Target, the bacterial growth inhibitor PemK: MNRGQLLIAVLSGDFGKPRPAVLVQSSALFDAESLLICPMTSEVETASRFRPLIHPTALNGLQEPSVIMTEKVTAVPRRRCRERIGELTPEQIEDLDTALMFVLGLD

Starting design, a 78-residue minibinder: DVVREVLRALNRPLSREEYYRYARRLRERAEEVAAQGADREAREILIEAGLLLLVYYNENNDDEEALEEAREILRALA

In silico complex, binder last:
């Protein structure tokens, strides 16, 4: 599993509603039981410097424009992550990394 | 190599001091790499340092306060 892969995750505190999420760790940083993910939302009006807007592509598997909520990055057990739906393009990974740098105060 | 050392350490729970120390060393390594002109590699190392701190805080604290504390620690390392 690599950074930029999209999967369906079930997060606590959202009544168990499945939603798209993006994997933000390298596999070398975590063991196989935990994944570091950022949830996504279709509320695209909330896009910002730390919430990049991601348009659907054949590669990423999204069905509608979505934003990555990098400020809500969290670690989840692998069992809460369901099917992989795709992966970000290289340009979308660059947008993700730029947002992560900003939210982490590294810019 | 500090990156390899951090990867081996993540096989076990780490203390807050260990997370802070490893994040600091990763930032120092990124500065060395950037000084050599490898800016993309330096950025990847910095993101990994930030993610290391977020793993610690997200597993041990609530969302927004953990993120703000991680950002403050990373700024202090600059």
């Amino acid at each position: 599993m690599n950074r930029g892969q999209l999967l369906i995750a079930v997060l606590s505190g959202d009544f168990g509603k499945p939603r798209p999420a993006v994997l933000v760790q390298s596999s070398a940083l975590f063991d196989a039981e935990s994944l570091l993910i950022c949830p996504m939302t279709s509320e695209v009006e909330t896009a910002s410097r730390f919430r990049p807007l991601i348009h659907p592509t054949a590669l990423n598997g999204l069905q509608e424009p979505s934003v990555i909520m990098t400020e809500k990055v969290t670690a989840v057990p692998r069992r809460r992550c369901r099917e992989r739906i795709g992966e970000l393009t290289p340009e979308q990974i660059e947008d993700l990394d730029t947002a992560l740098m900003f939210v982490l105060g590294l810019d | 190599d500090v990156v390899r050392e951090v990867l081996r350490a993540l096989n076990r729970p780490l203390s807050r001091e260990e997370y802070y120390r490893y994040a600091r060393r990763l930032r120092e390594r990124a500065e060395e790499v950037a000084a050599q002109g490898a800016d993309r590699e330096a950025r990847e190392i910095l993101i990994e340092a930030g993610l290391l701190l977020l793993v610690y805080y997200n597993e041990n604290n609530d969302d927004e306060e953990a993120l703000e504390e991680a950002r403050e620690i990373l700024r202090a390392l600059a």

The site combines a helical stretch of the target, roughly I93 to L104, with neighboring strands and loops. It offers nonpolar side chains such as V24, V73, L100 and L104, with acidic E94 and D97 nearby. The binder meets it with helices 1, 3 and 4, and all mutations are in the binder. Every structure and effect on binding here is predicted, not measured.

## Candidate 1

Binder L7 rests against target L29, R43 pairs with target E94 and touches M101, and E48 grazes target R3 and S26. How does L7I+R43M+E48I fare?

Prediction: It scores below the starting design, which remains the current lead. No reliable binding mode emerges. Losing the R43 salt bridge may matter, but the three effects cannot be separated.

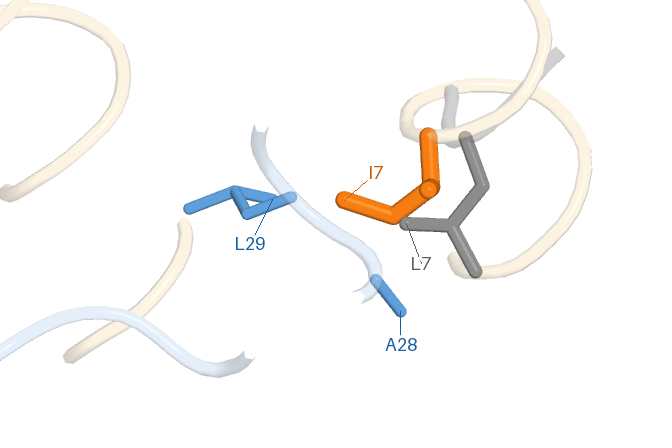
L7I near target A28 and L29, with the old side chain gray, the new one orange and target residues blue. Here and below, any dashes link polar atoms that lie close in one sampled model; some don't hold up in repeat predictions, and the text doesn't count them.

## Candidate 2

On binder helix 3, E48 skims target R3 and S26, while L54 contacts target V73 and L104. What does E48M+L54V do?

Prediction: The pair is computed to be favorable and becomes the current lead. M48 reaches target L36, V54 keeps only V73, and binder E44 now meets target R3. Methionine may suit the nonpolar L36 better than glutamate does, though neither mutation is tested alone here.

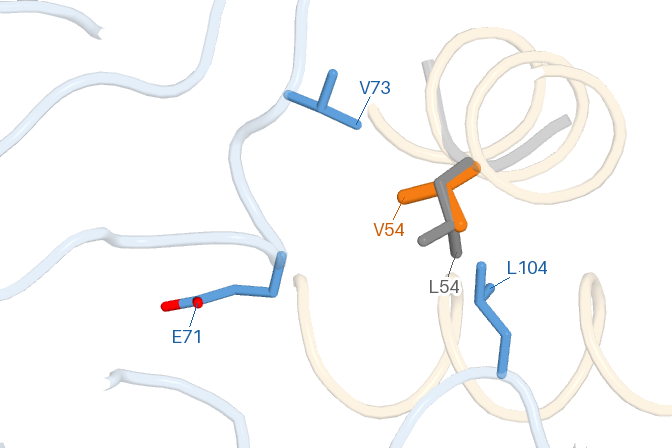
L54V with target E71, V73 and L104.

## Candidate 3

Binder E5 has no steady partner, L51 sits among target V24, V73, L100 and L104, and L74 touches target L106. What follows from E5W+L51I+L74G?

Prediction: The candidate scores far below the current lead and cannot be placed with confidence. Isoleucine may fit the hydrophobic patch poorly, or glycine may weaken helix 4 while giving up a side-chain contact.

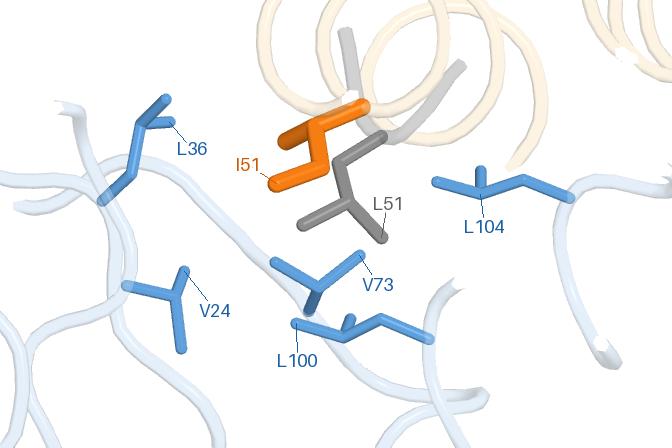
L51I among target V24, L36, V73, L100 and L104.

## Candidate 4

Binder E44 lies against target R3 and hydrogen-bonds to the backbone of S27. What is the effect of E44Q?

Prediction: This single mutation is strongly unfavorable, leaving no dependable model of the complex. Glutamine keeps the size but drops the charge, suggesting that a carboxylate is valuable between a target arginine and a backbone hydrogen-bonding partner.

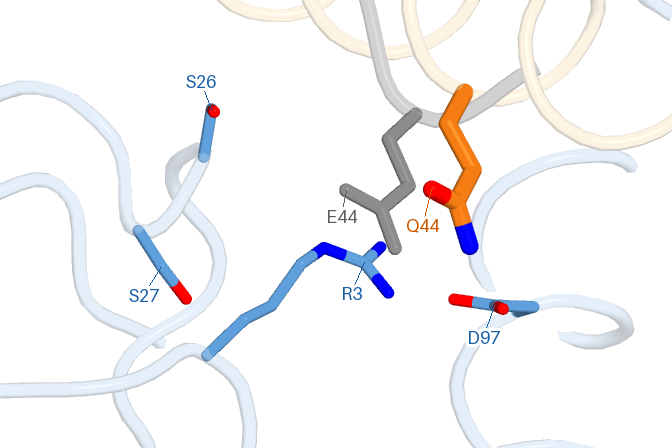
E44Q near target R3, S26, S27 and D97.

## Candidate 5

Binder R43 forms salt bridges with target E94 and D97 and touches M101, while L67 contacts target V103. How does R43H+L67H compare?

Prediction: It scores far below the current lead, and its placement is uncertain. Histidine is shorter than arginine and mostly neutral, so it probably cannot sustain those salt bridges. It is also a more polar neighbor for V103.

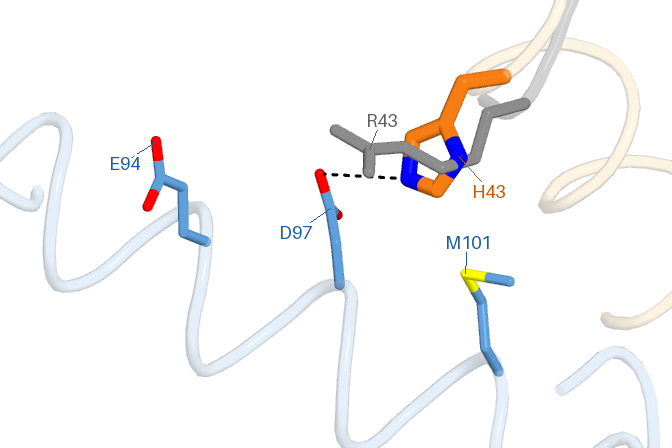
R43H facing target E94, D97 and M101.

## Candidate 6

R4, on binder helix 1, leans against target L29. What happens with R4L?

Prediction: The mutation is computed to be unfavorable. L4 still touches L29, but elsewhere binder R43 loses target M101, D63 loses its salt bridge to target K72, and L67 loses target V103. The local contacts do not explain the drop.

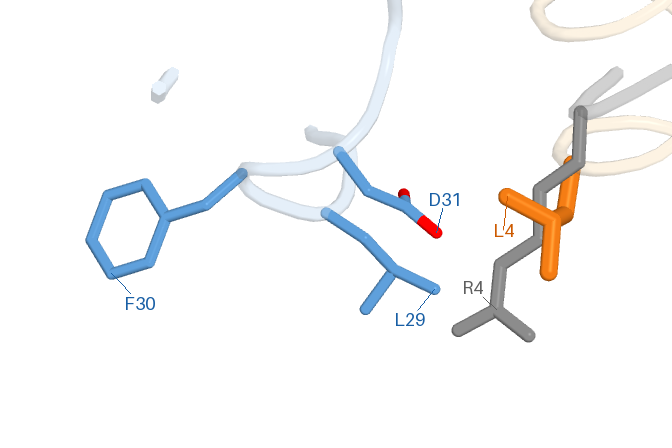
L29, F30 and D31 of the target around R4L.

## Candidate 7

Binder R4 touches target L29, I45 brushes target S26, and V55 contacts target V73 and T74. Where does R4Q+I45L+V55I land?

Prediction: It scores above the current lead and replaces it. Q4 meets target F30, L45 still only brushes S26, and I55 extends its contacts to target L36. The larger side chain at 55 plausibly fills space against the strands, but the gain belongs to the set. Binder R43 and D63 lose the same contacts as in candidate 6, so those appear dispensable here.

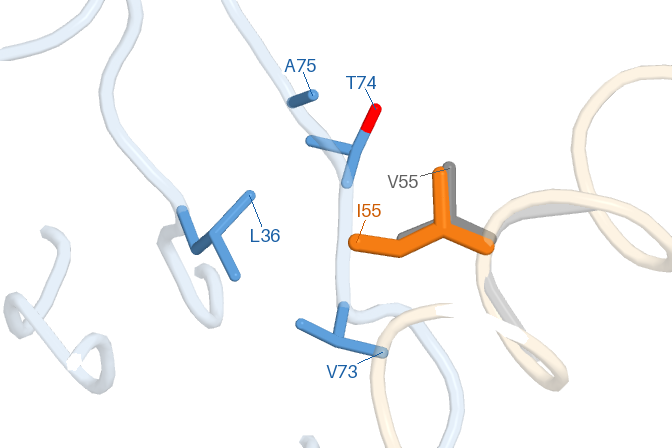
V55I beside target L36, V73, T74 and A75.

## Candidate 8

Binder N11 hydrogen-bonds to target E33 and S34, and its backbone also bonds to S34. What does N11G change?

Prediction: The result falls below the current lead. G11 retains only the backbone bond to S34. Since the mutation is made alone, the asparagine's side-chain bonds likely contribute, though glycine's flexibility may also be a cost.

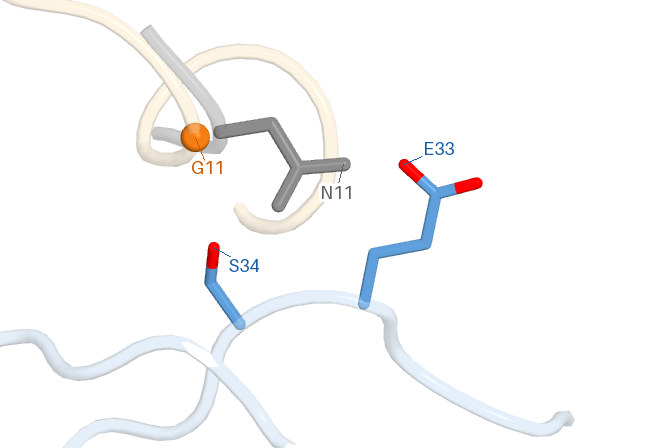
N11G next to target E33 and S34.

## Candidate 9

Binder Q4 contacts target F30, E44 contacts target R3, and L67 currently has no consistent partner. How does Q4I+E44A+L67E perform?

Prediction: The combination is computed to be strongly unfavorable, with no trustworthy docking. Removing the carboxylate at 44 echoes candidate 4 and could be enough, although the other mutations may add to the loss.

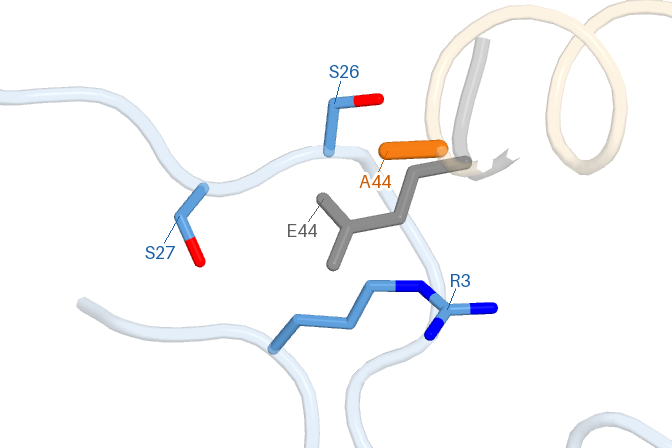
E44A near target R3, S26 and S27.

## Candidate 10

Binder V54 touches target V73. What comes of V54L, a return to the starting residue?

Prediction: Leucine scores above valine, and this candidate becomes the current lead. L54 keeps V73 and regains target L104, so its extra reach probably helps span the two. This suggests that candidate 2 improved through E48M, despite L54V.

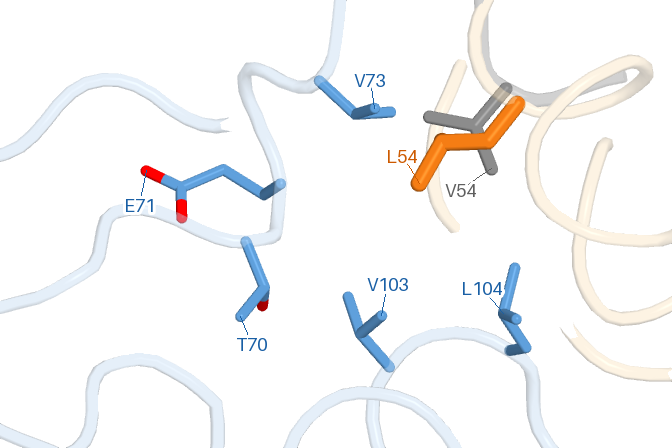
V54L with target V73, V103 and L104.

## Candidate 11

Binder I47 rests on target L100 and M101, and L67 on target E71 and V103. What does I47L+L67I bring?

Prediction: The swap is computed to be favorable and is carried forward. L47 adds target D97 to its contacts, while I67 touches only V103. Binder R40 gains a salt bridge to D97, though it also nears the like-charged target R3. Binder R43 now lies against D97, and R71 stops resting on target V103. Helix 3 may sit better against the target helix, but neither mutation is isolated.

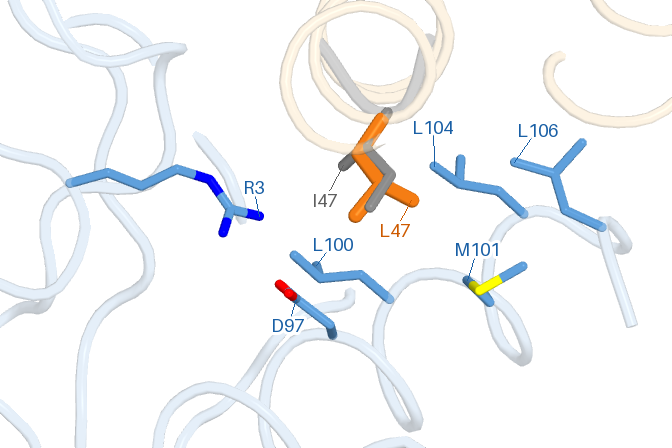
I47L near target D97, L100, M101 and L104.

## Candidate 12

On binder helix 1, L7 contacts target Q25, A32 and L36, and L10 contacts target A75. How does L7V+L10S turn out?

Prediction: It scores far below the current lead. The binder shifts, with V7 on target L29 and S10 only grazing target D31. Binder Q4 loses target F30, and R40 loses its salt bridge to target D97. The two leucines probably help hold helix 1 in place.

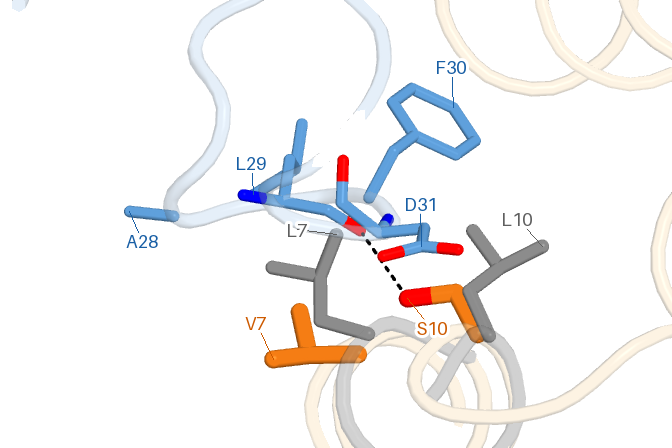
L7V+L10S beside target A28, L29, F30 and D31.

## Candidate 13

Binder E44 touches target R3 and S26 and bonds to the S27 backbone. L47 contacts target D97, L100 and M101, while R75 has no stable partner. What about E44K+L47V+R75W?

Prediction: The set is strongly unfavorable, and no convincing complex forms. Lysine would put a positive charge beside target R3, and valine would shorten a central hydrophobic side chain. Either could contribute.

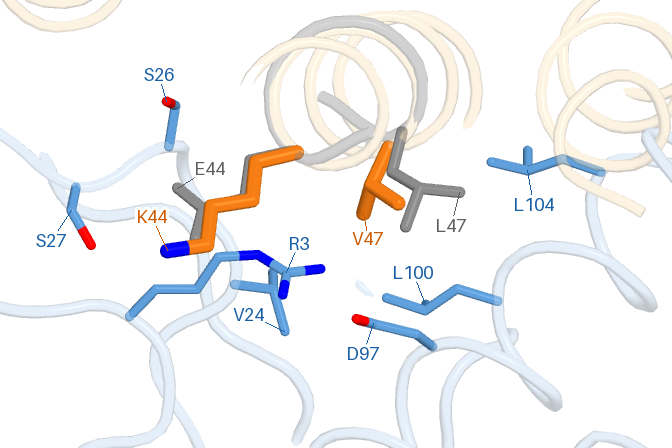
L47V and E44K with target R3, S27, D97 and L100.

## Candidate 14

Binder L10 touches target A75, while D63 pairs with target K72 and lies against the like-charged E71. What is the outcome of L10M+D63E?

Prediction: The candidate scores far below the current lead. M10 adds target L36 and E63 keeps the same partners, while binder L54 and I67 now touch target E71. However, binder R40 loses its salt bridges to target E94 and D97. That distant loss may matter, but the contacts at the mutated positions do not account for the result.

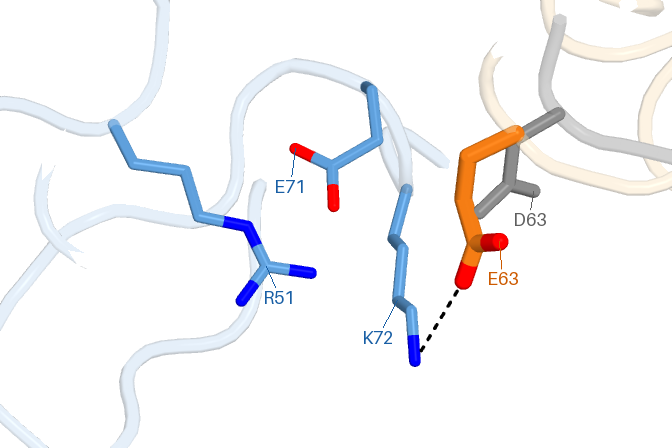
D63E near target R51, E71 and K72.

## Candidate 15

Binder R40 forms salt bridges with target E94 and D97 close to R3, and L47 lies on target D97, L100 and M101. How does R40Q+L47R rank?

Prediction: It is computed to be strongly unfavorable. Q40 has no lasting contact, and R47 gives up leucine's contacts and sits near target R3. Binder R43 also loses target E94, and helix 1 changes partners. Lost salt bridges and a positive charge at a hydrophobic position probably both hurt.

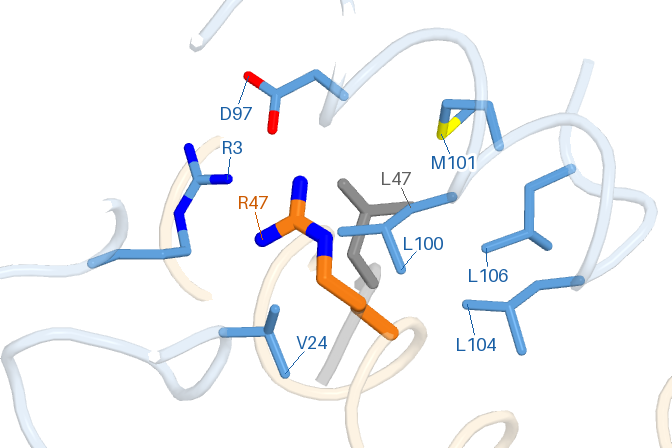
L47R among target R3, D97, L100 and M101.

## Candidate 16

Binder E44 engages target R3, S26 and S27, and D63 pairs with target K72. Binder R71 hydrogen-bonds to the backbone of target F102 and V103 and touches L104 and G105. What does E44H+D63N+R71E give?

Prediction: It scores far below the current lead, without a reliable binding mode. Position 44 again loses its acid, and glutamate at 71 cannot donate hydrogen bonds to backbone carbonyls as arginine can. The individual costs are unknown.

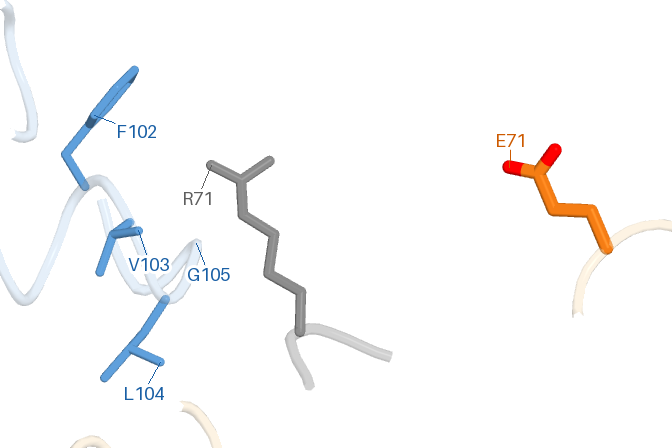
R71E beside target F102, V103, L104 and G105.

## Candidate 17

Binder L45 makes only glancing contact with target S26. What is the effect of L45R?

Prediction: The mutation is strongly unfavorable and leaves the binder's position unresolved. So faint a contact does not explain this. Arginine might disturb the binder's own fold or offset the charge of neighboring E44.

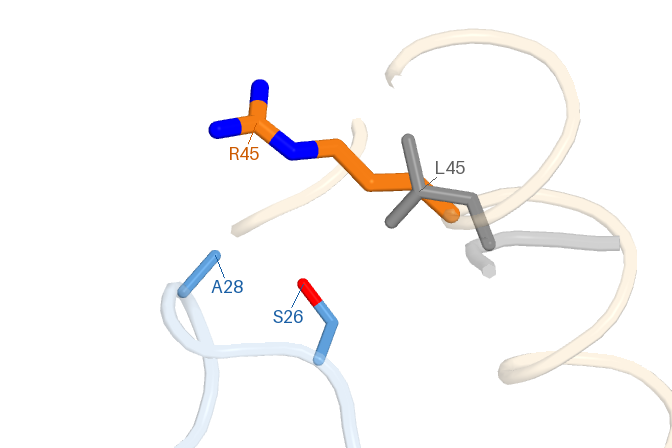
L45R near target S26 and A28.

## Candidate 18

Binder N58 hydrogen-bonds to the backbone of target E71 and V73, and D63 pairs with target K72 beside E71. How does N58L+D63R fare?

Prediction: The pair scores far below the current lead, and no credible arrangement is found. Leucine cannot make asparagine's side-chain hydrogen bonds, and arginine could be repelled by K72, although neither effect is isolated.

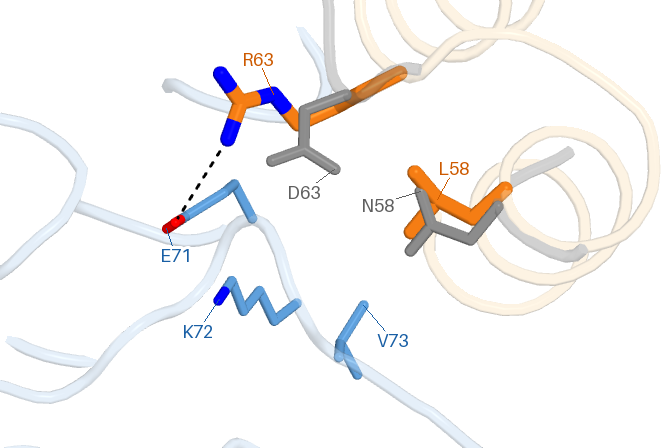
D63R and N58L with target E71, K72 and V73.

## What the target wants

The best design is candidate 11, which carries R4Q+I45L+I47L+E48M+V55I+L67I. It is predicted to score far above the starting design, with a confidently modelled interface.

Final design: DVVQEVLRALNRPLSREEYYRYARRLRERAEEVAAQGADREARELLLMAGLLLLIYYNENNDDEEAIEEAREILRALA

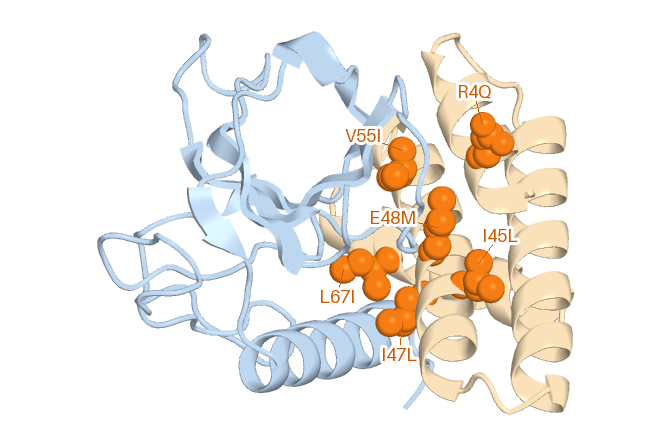
The final complex, with the target pale blue, the binder pale orange and side chains that differ from the start shown as orange spheres.

The predictions favor a hydrophobic face on binder helix 3, where L47, M48, L51, L54 and I55 cover target V24, L36, V73, L100, M101 and L104. Leucine at 54 outperforms valine in a direct comparison. On either side, binder L7 and L10 meet target A32, L36 and A75, while I67 and L74 meet target V103 and L106.

Around this core, the predictions favor specific polar partners. Single mutations support binder E44 beside target R3 and S27, and N11 beside target E33. Evidence from combined mutations is less direct, but it favors keeping R40 and R43 opposite target E94 and D97, D63 opposite target K72, and N58 and R71 bonded to the target backbone.

The computed results argue against removing the acid at binder position 44, placing arginine at 45 or 47, using leucine at 4, or shrinking the leucines at 7 and 10 together.